# A nanobody against a bacterial peptidyl-prolyl cis-trans isomerase

Target sequence: MKYTVLKEGIGTDIKAGDQASVHYIGWLKDNGNLFDSSRQRGNPFVFPVGAGRVIRGWDIGVDMMKVGGHWIFILPPELAYGQRGAGGDIPPGATLVFDVEVLGIQ

Starting nanobody (the binder), numbered sequentially along its chain: QVKLEESGGGLVQAGGSLRLSCAASGSFSLISHMGWFRQAPGKEREFVADIKISDSSTYYADSVKGRFTIYRDNYKNTVYLQMNSLKPEDTAVYYCNAIHHSKVGQYWGQGTQVTVSS

Co-folded model of the target and the binder:
């Protein structure tokens, strides 16, 4: 996977087992179509890092971040939804792009 | 927070039928898609079928299209896979999978064995 650091953050390093609170925007690399945004919903997404409760690219990527960090991830399909996709929303074999900001640890 | 439990696997003769069930417990309102994967010994896990919860639209792998039907029970938080015209190559462990509304969260069941004898 590839990533770009927009803001490193100065807070605590994220570790496996942390309940990370994030804002994110996700879109398809090939056509730029947005498939989800926590910012549009107005609520952060909270998940346990490294627990297999998110796509693998997120478990790897968010583990590298700090609180206050803001990164862009480009996830190949094997780190996202592979050939399964998410019917009607994410096509099979899609490369996903995520704008992810870590707001805190809960 | 979501738990998936598969059932309905077993031994069946070629040409026969079987219905798998996946019951979701916990926060079902958080799920955008439910589906089935299968894994035969020595092979990679492969996609079988998917259903979008919001509108019940369905999606199938080419290898099962026309033989398998995925559908849901609106009242039981359960998704079914009706498998008809079964072949020995359909033999695998079948896993239920759910995608969270975030489109990044997902959940897996523990699997149920389907064995199709010739």

All structures and binding effects described here are computed, and none has been measured.

## CDR3 and the target's aromatic pocket

The variant S102T+K103R+Y107W is disfavored by the calculation relative to the starting design. Originally, these CDR3 positions supply a backbone hydrogen bond from S102 to target Y24, contacts from K103 to target F35, D36, Y81 and D89, and Y107 resting against target R53. The replacements are chemically conservative, yet the variant cannot be placed reliably, and none can be singled out.

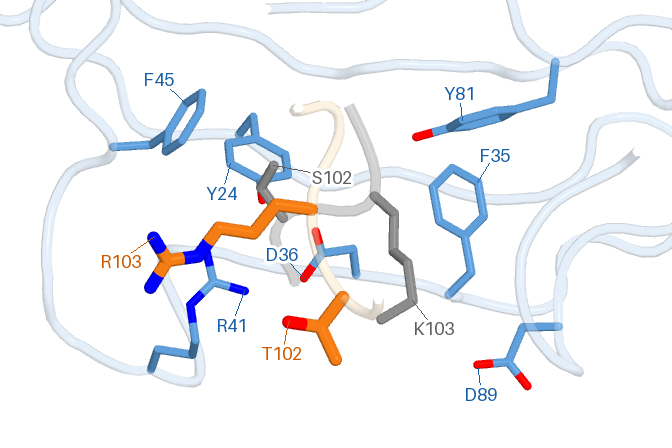
K103R and S102T near target Y24, F35, D36 and D89, with old side chains in gray, new ones in orange and target residues in blue. Here and below, any dashes link polar atoms that lie close in one sampled model; some don't hold up in repeat predictions, and the text doesn't count them.

V104A+G105D+Y107F is also disfavored. Binder V104 sits among target F45, I55, W58 and F98, with its backbone hydrogen-bonded to that of I55. Alanine may underfill this hydrophobic pocket, while aspartate puts a charge at its edge and phenylalanine removes the hydroxyl at 107. With no dependable model of the complex, these remain possibilities.

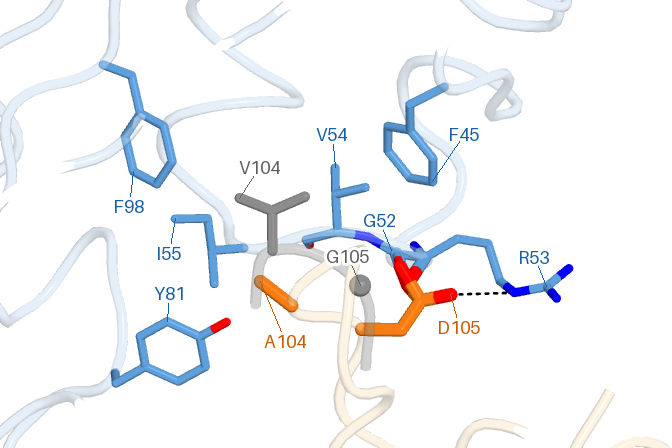
V104A and G105D beside target F45, R53, V54, I55 and F98.

The calculation strongly disfavors H33K+K103N+V104F. In the starting design, H33 of CDR1 hydrogen-bonds to target D89 and the backbone of G87. Lysine could lose that geometry, asparagine at 103 gives up length and charge, and phenylalanine may overfill the pocket. The binding mode is too uncertain to separate these effects.

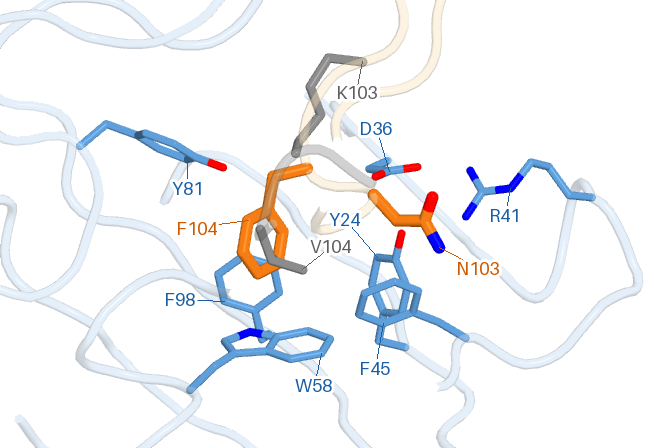
V104F and K103N among target Y24, D36, F45, W58 and F98.

N97Y+S102G+Y107N is strongly disfavored as well, and its position on the target is unresolved. It alters three CDR3 contacts: the hydrogen bond from N97 to target R84, S102 against target F45, and the Y107 ring against target R53. Added bulk at 97 or a looser loop at 102 could each contribute.

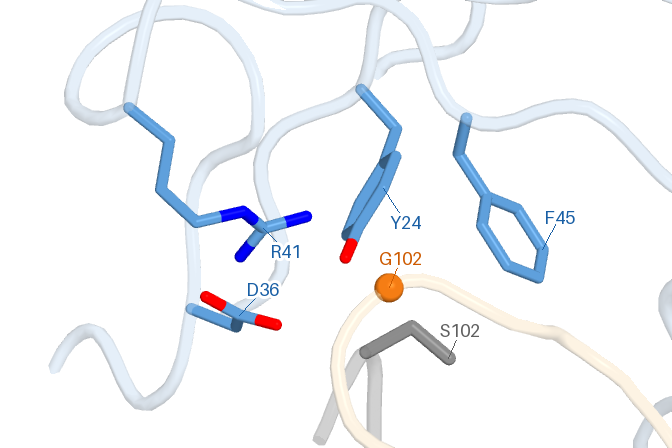
S102G near target Y24, D36, R41 and F45, with the variant laid onto the earlier design's pose.

Y107W alone leaves the prediction essentially unchanged. Tryptophan lies against target R53 as tyrosine does, and neighboring binder Q106 gains contact with target V54, including a hydrogen bond to its backbone. Either ring apparently suits the arginine, and the starting design remains the current lead.

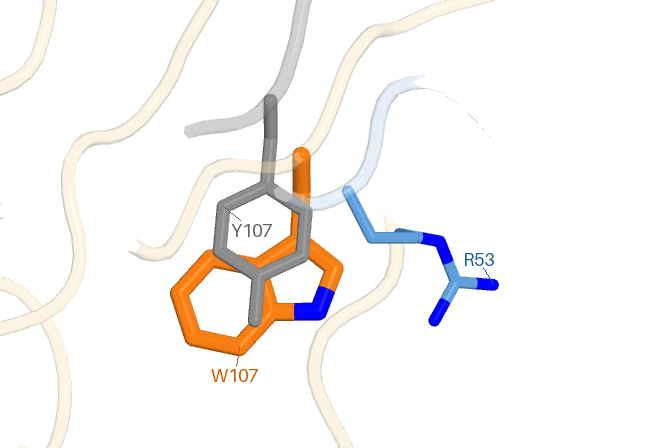
Y107W next to target R53.

H101E+K103R+V104P is favored by the calculation and becomes the current lead. P104 keeps valine's pocket contacts and backbone hydrogen bond to target I55, and also reaches target Y24 and V54. Its ring may both fit the pocket and stiffen the loop. R103 forms a salt bridge with target D89 and a backbone hydrogen bond to target D36, where lysine's went to Y81. E101, like histidine, only skims target D36 and R41.

Nearby, binder S102 trades its hydrogen bond to target Y24 for one to R41, Q106 engages target V54, and H100 leaves target F45. The gain belongs to the three replacements together.

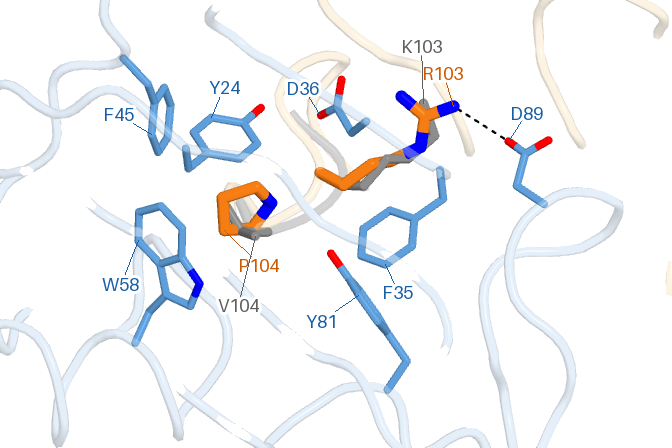
V104P and K103R among target Y24, F35, D36, F45, W58 and D89.

The calculation favors adding G105Q, which is carried into the current lead. Glycine only brushes target F45, R53 and V54, whereas glutamine lies against the F45 ring, plausibly covering exposed hydrophobic surface. More distant contacts shift too. Binder S32 takes over from H33 in hydrogen-bonding to the target G87 backbone, H33 bonds to the target R84 backbone, and Y59 meets target Q83. The salt bridge from binder K52 to target D89 is lost.

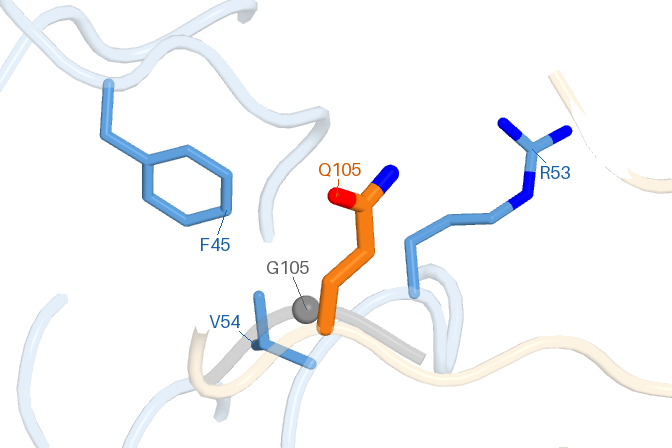
G105Q beside target F45, R53 and V54.

## The target's R84 loop and the pocket beside it

G35R+Y59G+S102E is strongly disfavored against the current lead. Binder G35 lies just within reach of target R84, so arginine there could bring crowding and like-charge repulsion. Glycine at 59 removes the CDR2 ring that meets target Q83, and glutamate at 102 puts an acid near target D36. All are plausible costs, but no trustworthy structure emerges to distinguish them.

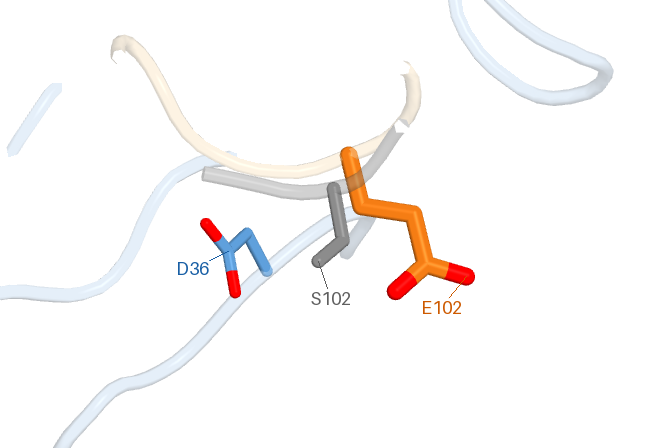
S102E near target D36.

On its own, N97Y is strongly disfavored by the calculation. Tyrosine still hydrogen-bonds to target R84, but its surroundings rearrange. Binder H33 loses target A86 and the R84 backbone, Y59 moves from target Q83 to R84, and S32 and K52 find new contacts at target A86 and G87, respectively. The likely lesson is that this site needs a compact partner, since keeping the hydrogen bond is not enough.

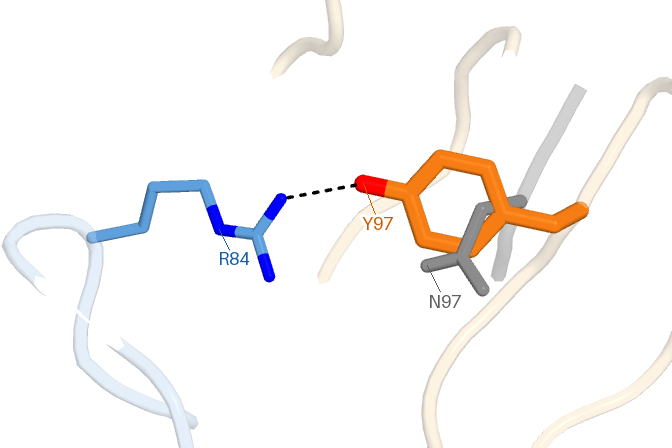
N97Y beside target R84.

The pair S32T+P104Y is strongly disfavored, with no credible placement on the target. Binder P104 fits among target Y24, F45, I55 and W58, where tyrosine may be too large, as phenylalanine may have been earlier. Threonine also adds a methyl group where S32 bonds to the target G87 backbone, so the pocket replacement cannot take sole blame.

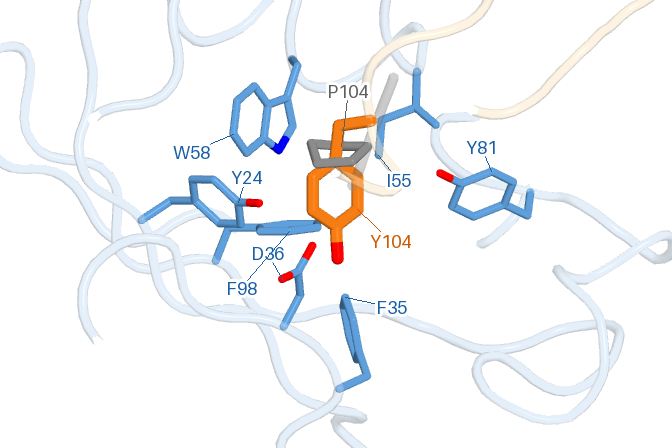
P104Y among target Y24, F35, I55, W58 and F98.

M34F+Y107W is favored, and both replacements join the current lead. The contacts do little to explain why. F34 in CDR1 is as marginal to target R84 as methionine was, W107 only grazes target R53 where tyrosine had no consistent contact, and binder P104 loses target F45. The neutral result for Y107W alone hints at a role for F34, perhaps in supporting the binder's loops, but that comparison used a different background.

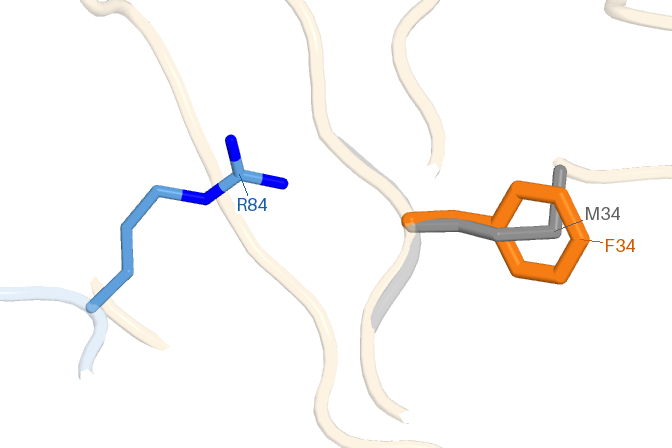
M34F near target R84.

## The rim of the interface and CDR2

S102T makes no appreciable difference to the calculation. Serine rests against target D36, threonine touches it more lightly, and binder H33 picks up target G85. This rim position seems to accept either small hydroxyl side chain, and the current lead keeps serine.

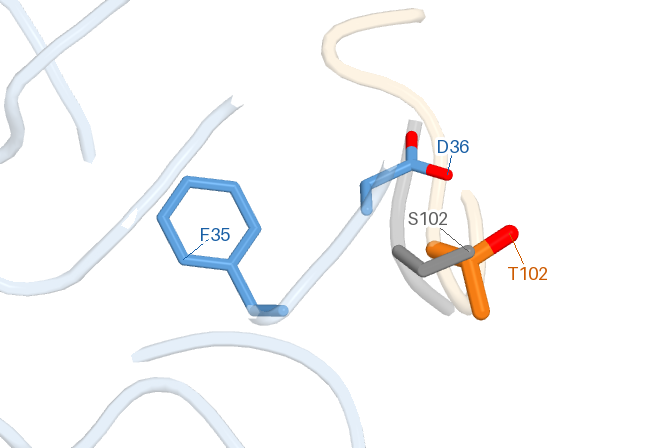
S102T near target F35 and D36.

The calculation is similarly indifferent to S56G, which is not retained. Neither serine nor glycine at this CDR2 position makes a lasting contact with the target, consistent with a site outside the interface.

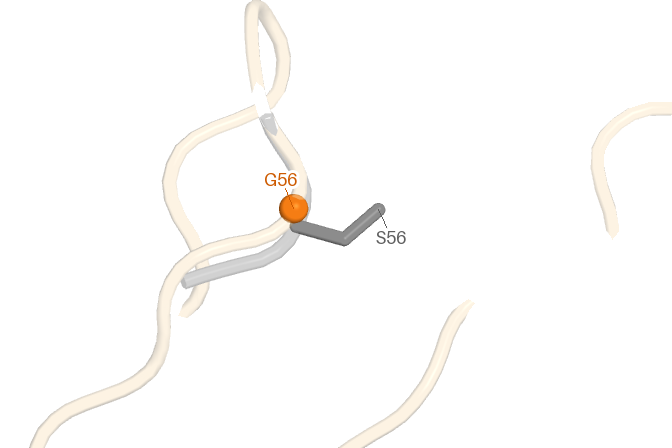
S56G, with no target residue close enough to be drawn.

Combined as S56G+S102T, these replacements again come out level with the current lead, which stands. Binder G56 stays clear of the target, and T102 skims target F35 and D36. Binder P104 regains target F45 while R103 loses its backbone hydrogen bond to target D36, with no evident net benefit.

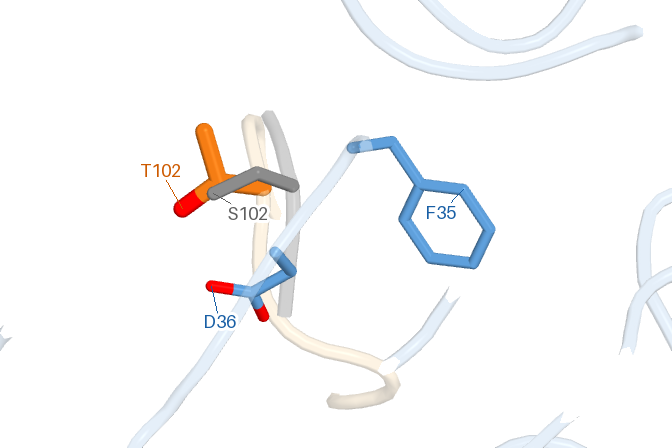
S102T beside target F35 and D36, in the variant that also carries S56G.

## CDR1 and the CDR3 tip

S32L is strongly disfavored by the calculation. Leucine lies against target A86 and G87 but cannot supply serine's side-chain hydrogen bond to the G87 backbone. In CDR3, binder S102 and R103 also lose their contacts with target D36. The exposed backbone of this target loop appears to want a small polar partner, and a larger hydrophobic one may unsettle the binder's seating.

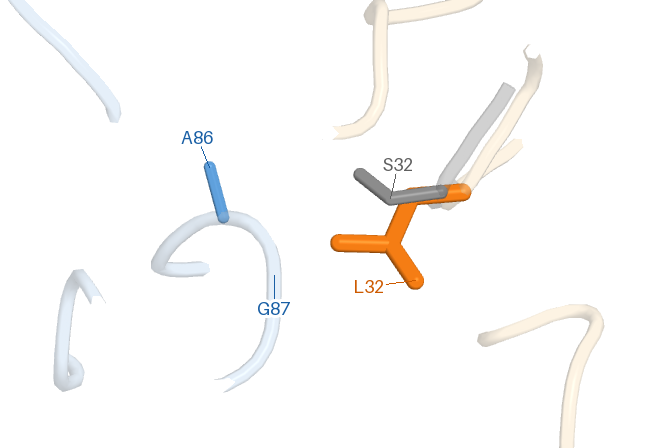
S32L against target A86 and G87.

With Q105L, the predicted binding is about the same, so glutamine stays. Leucine lies against target F45 just as glutamine does, and binder P104 recovers its own contact with that ring. This suggests that position 105 contributes by covering F45 and does not depend on the amide.

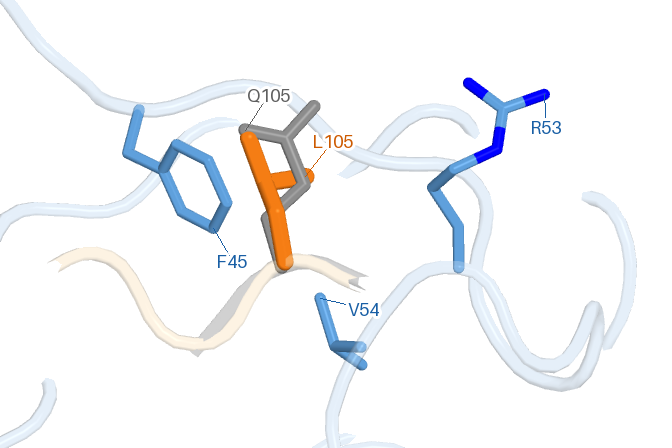
Q105L beside target F45, R53 and V54.

The calculation strongly disfavors S32T+S102G+R103N and cannot settle on a binding mode. In the current lead, binder R103 makes backbone hydrogen bonds to target D36 and Y81 and lies along target R41, despite their like charges. Asparagine would relieve that repulsion but offer much less surface. Glycine removes the side chain resting on target D36, and threonine may crowd the bond to target G87, so the cause is unassigned.

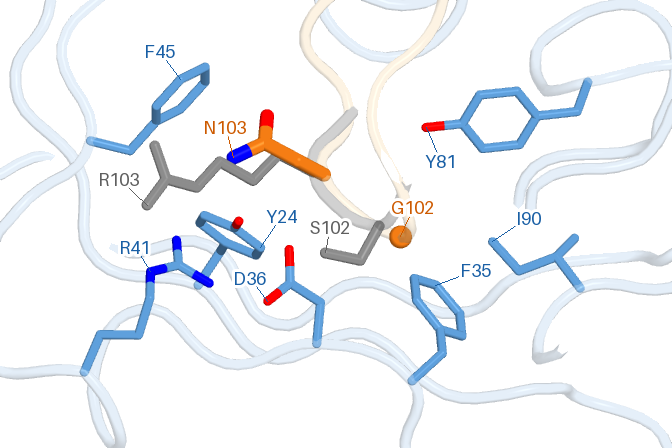
R103N and S102G near target Y24, F35, D36, R41 and Y81.

E101Q+R103K+P104V is strongly disfavored, and its complex is likewise uncertain. It restores the starting residues at 103 and 104 and neutralizes E101, which by now only brushes target A86 and G87. Valine gives up proline's rigidity among target Y24, I55 and W58, and lysine replaces the arginine lying along target R41. The result supports keeping E101, R103 and P104 as a set, without showing which matters most.

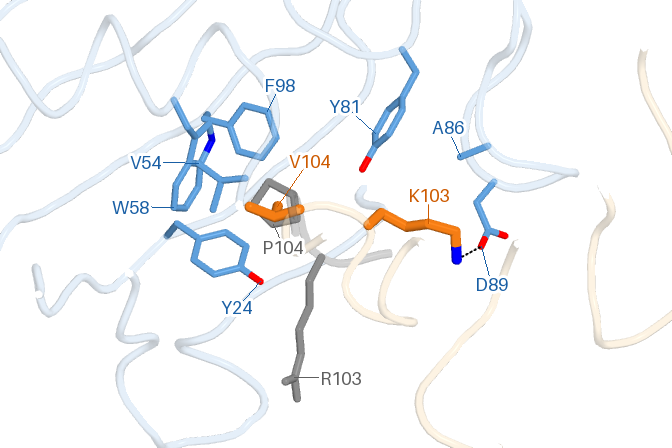
P104V and R103K among target Y24, V54, W58, Y81 and D89.

## What the target wants from a binder

The best design carries M34F+H101E+K103R+V104P+G105Q+Y107W. The calculation strongly favors it over the start and models its interface with confidence.

Final sequence: QVKLEESGGGLVQAGGSLRLSCAASGSFSLISHFGWFRQAPGKEREFVADIKISDSSTYYADSVKGRFTIYRDNYKNTVYLQMNSLKPEDTAVYYCNAIHESRPQQWWGQGTQVTVSS

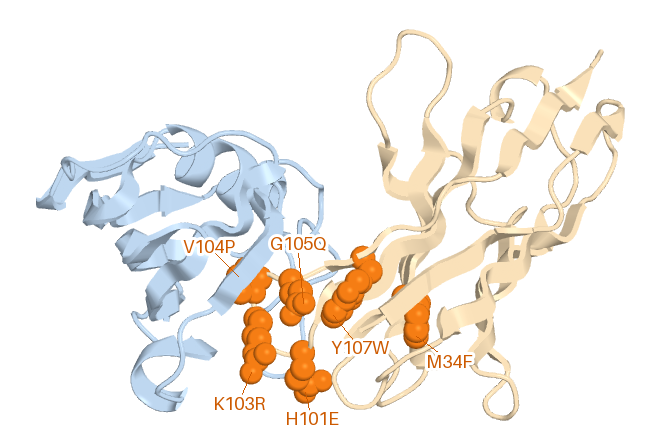
The whole final complex, with the target in pale blue, the binder in pale orange and side chains that differ from the start as orange spheres.

The predictions favor a CDR3 that sets a compact hydrophobic residue at 104, preferably proline alongside E101 and R103, into the pocket of target Y24, I55 and W58. Backbone hydrogen bonds hold this stretch, from binder 103 to target D36 and Y81, from 104 to I55, and from 106 to R53. Position 105 needs a side chain that covers target F45, with glutamine and leucine serving about equally. Binder Q106 and W108 extend the contact along target G52 to V54.

The other anchor is target R84, which the models surround with binder F37 and F47, a salt bridge from D50, a hydrogen bond from N97 and the hydrophobic I99. Beside it, they favor serine at binder 32 for the target G87 backbone, and retain Y59 against target Q83. F34 and W107 are favored as a pair, for reasons the contacts leave open.

The clearest replacements to avoid are tyrosine at 97 and leucine at 32, each strongly disfavored alone. Alanine or aromatics at 104, asparagine at 103, glycine or glutamate at 102 and arginine at 35 appear only in disfavored combinations, so the case against each is weaker. The predictions leave room for serine or glycine at 56 and serine or threonine at 102.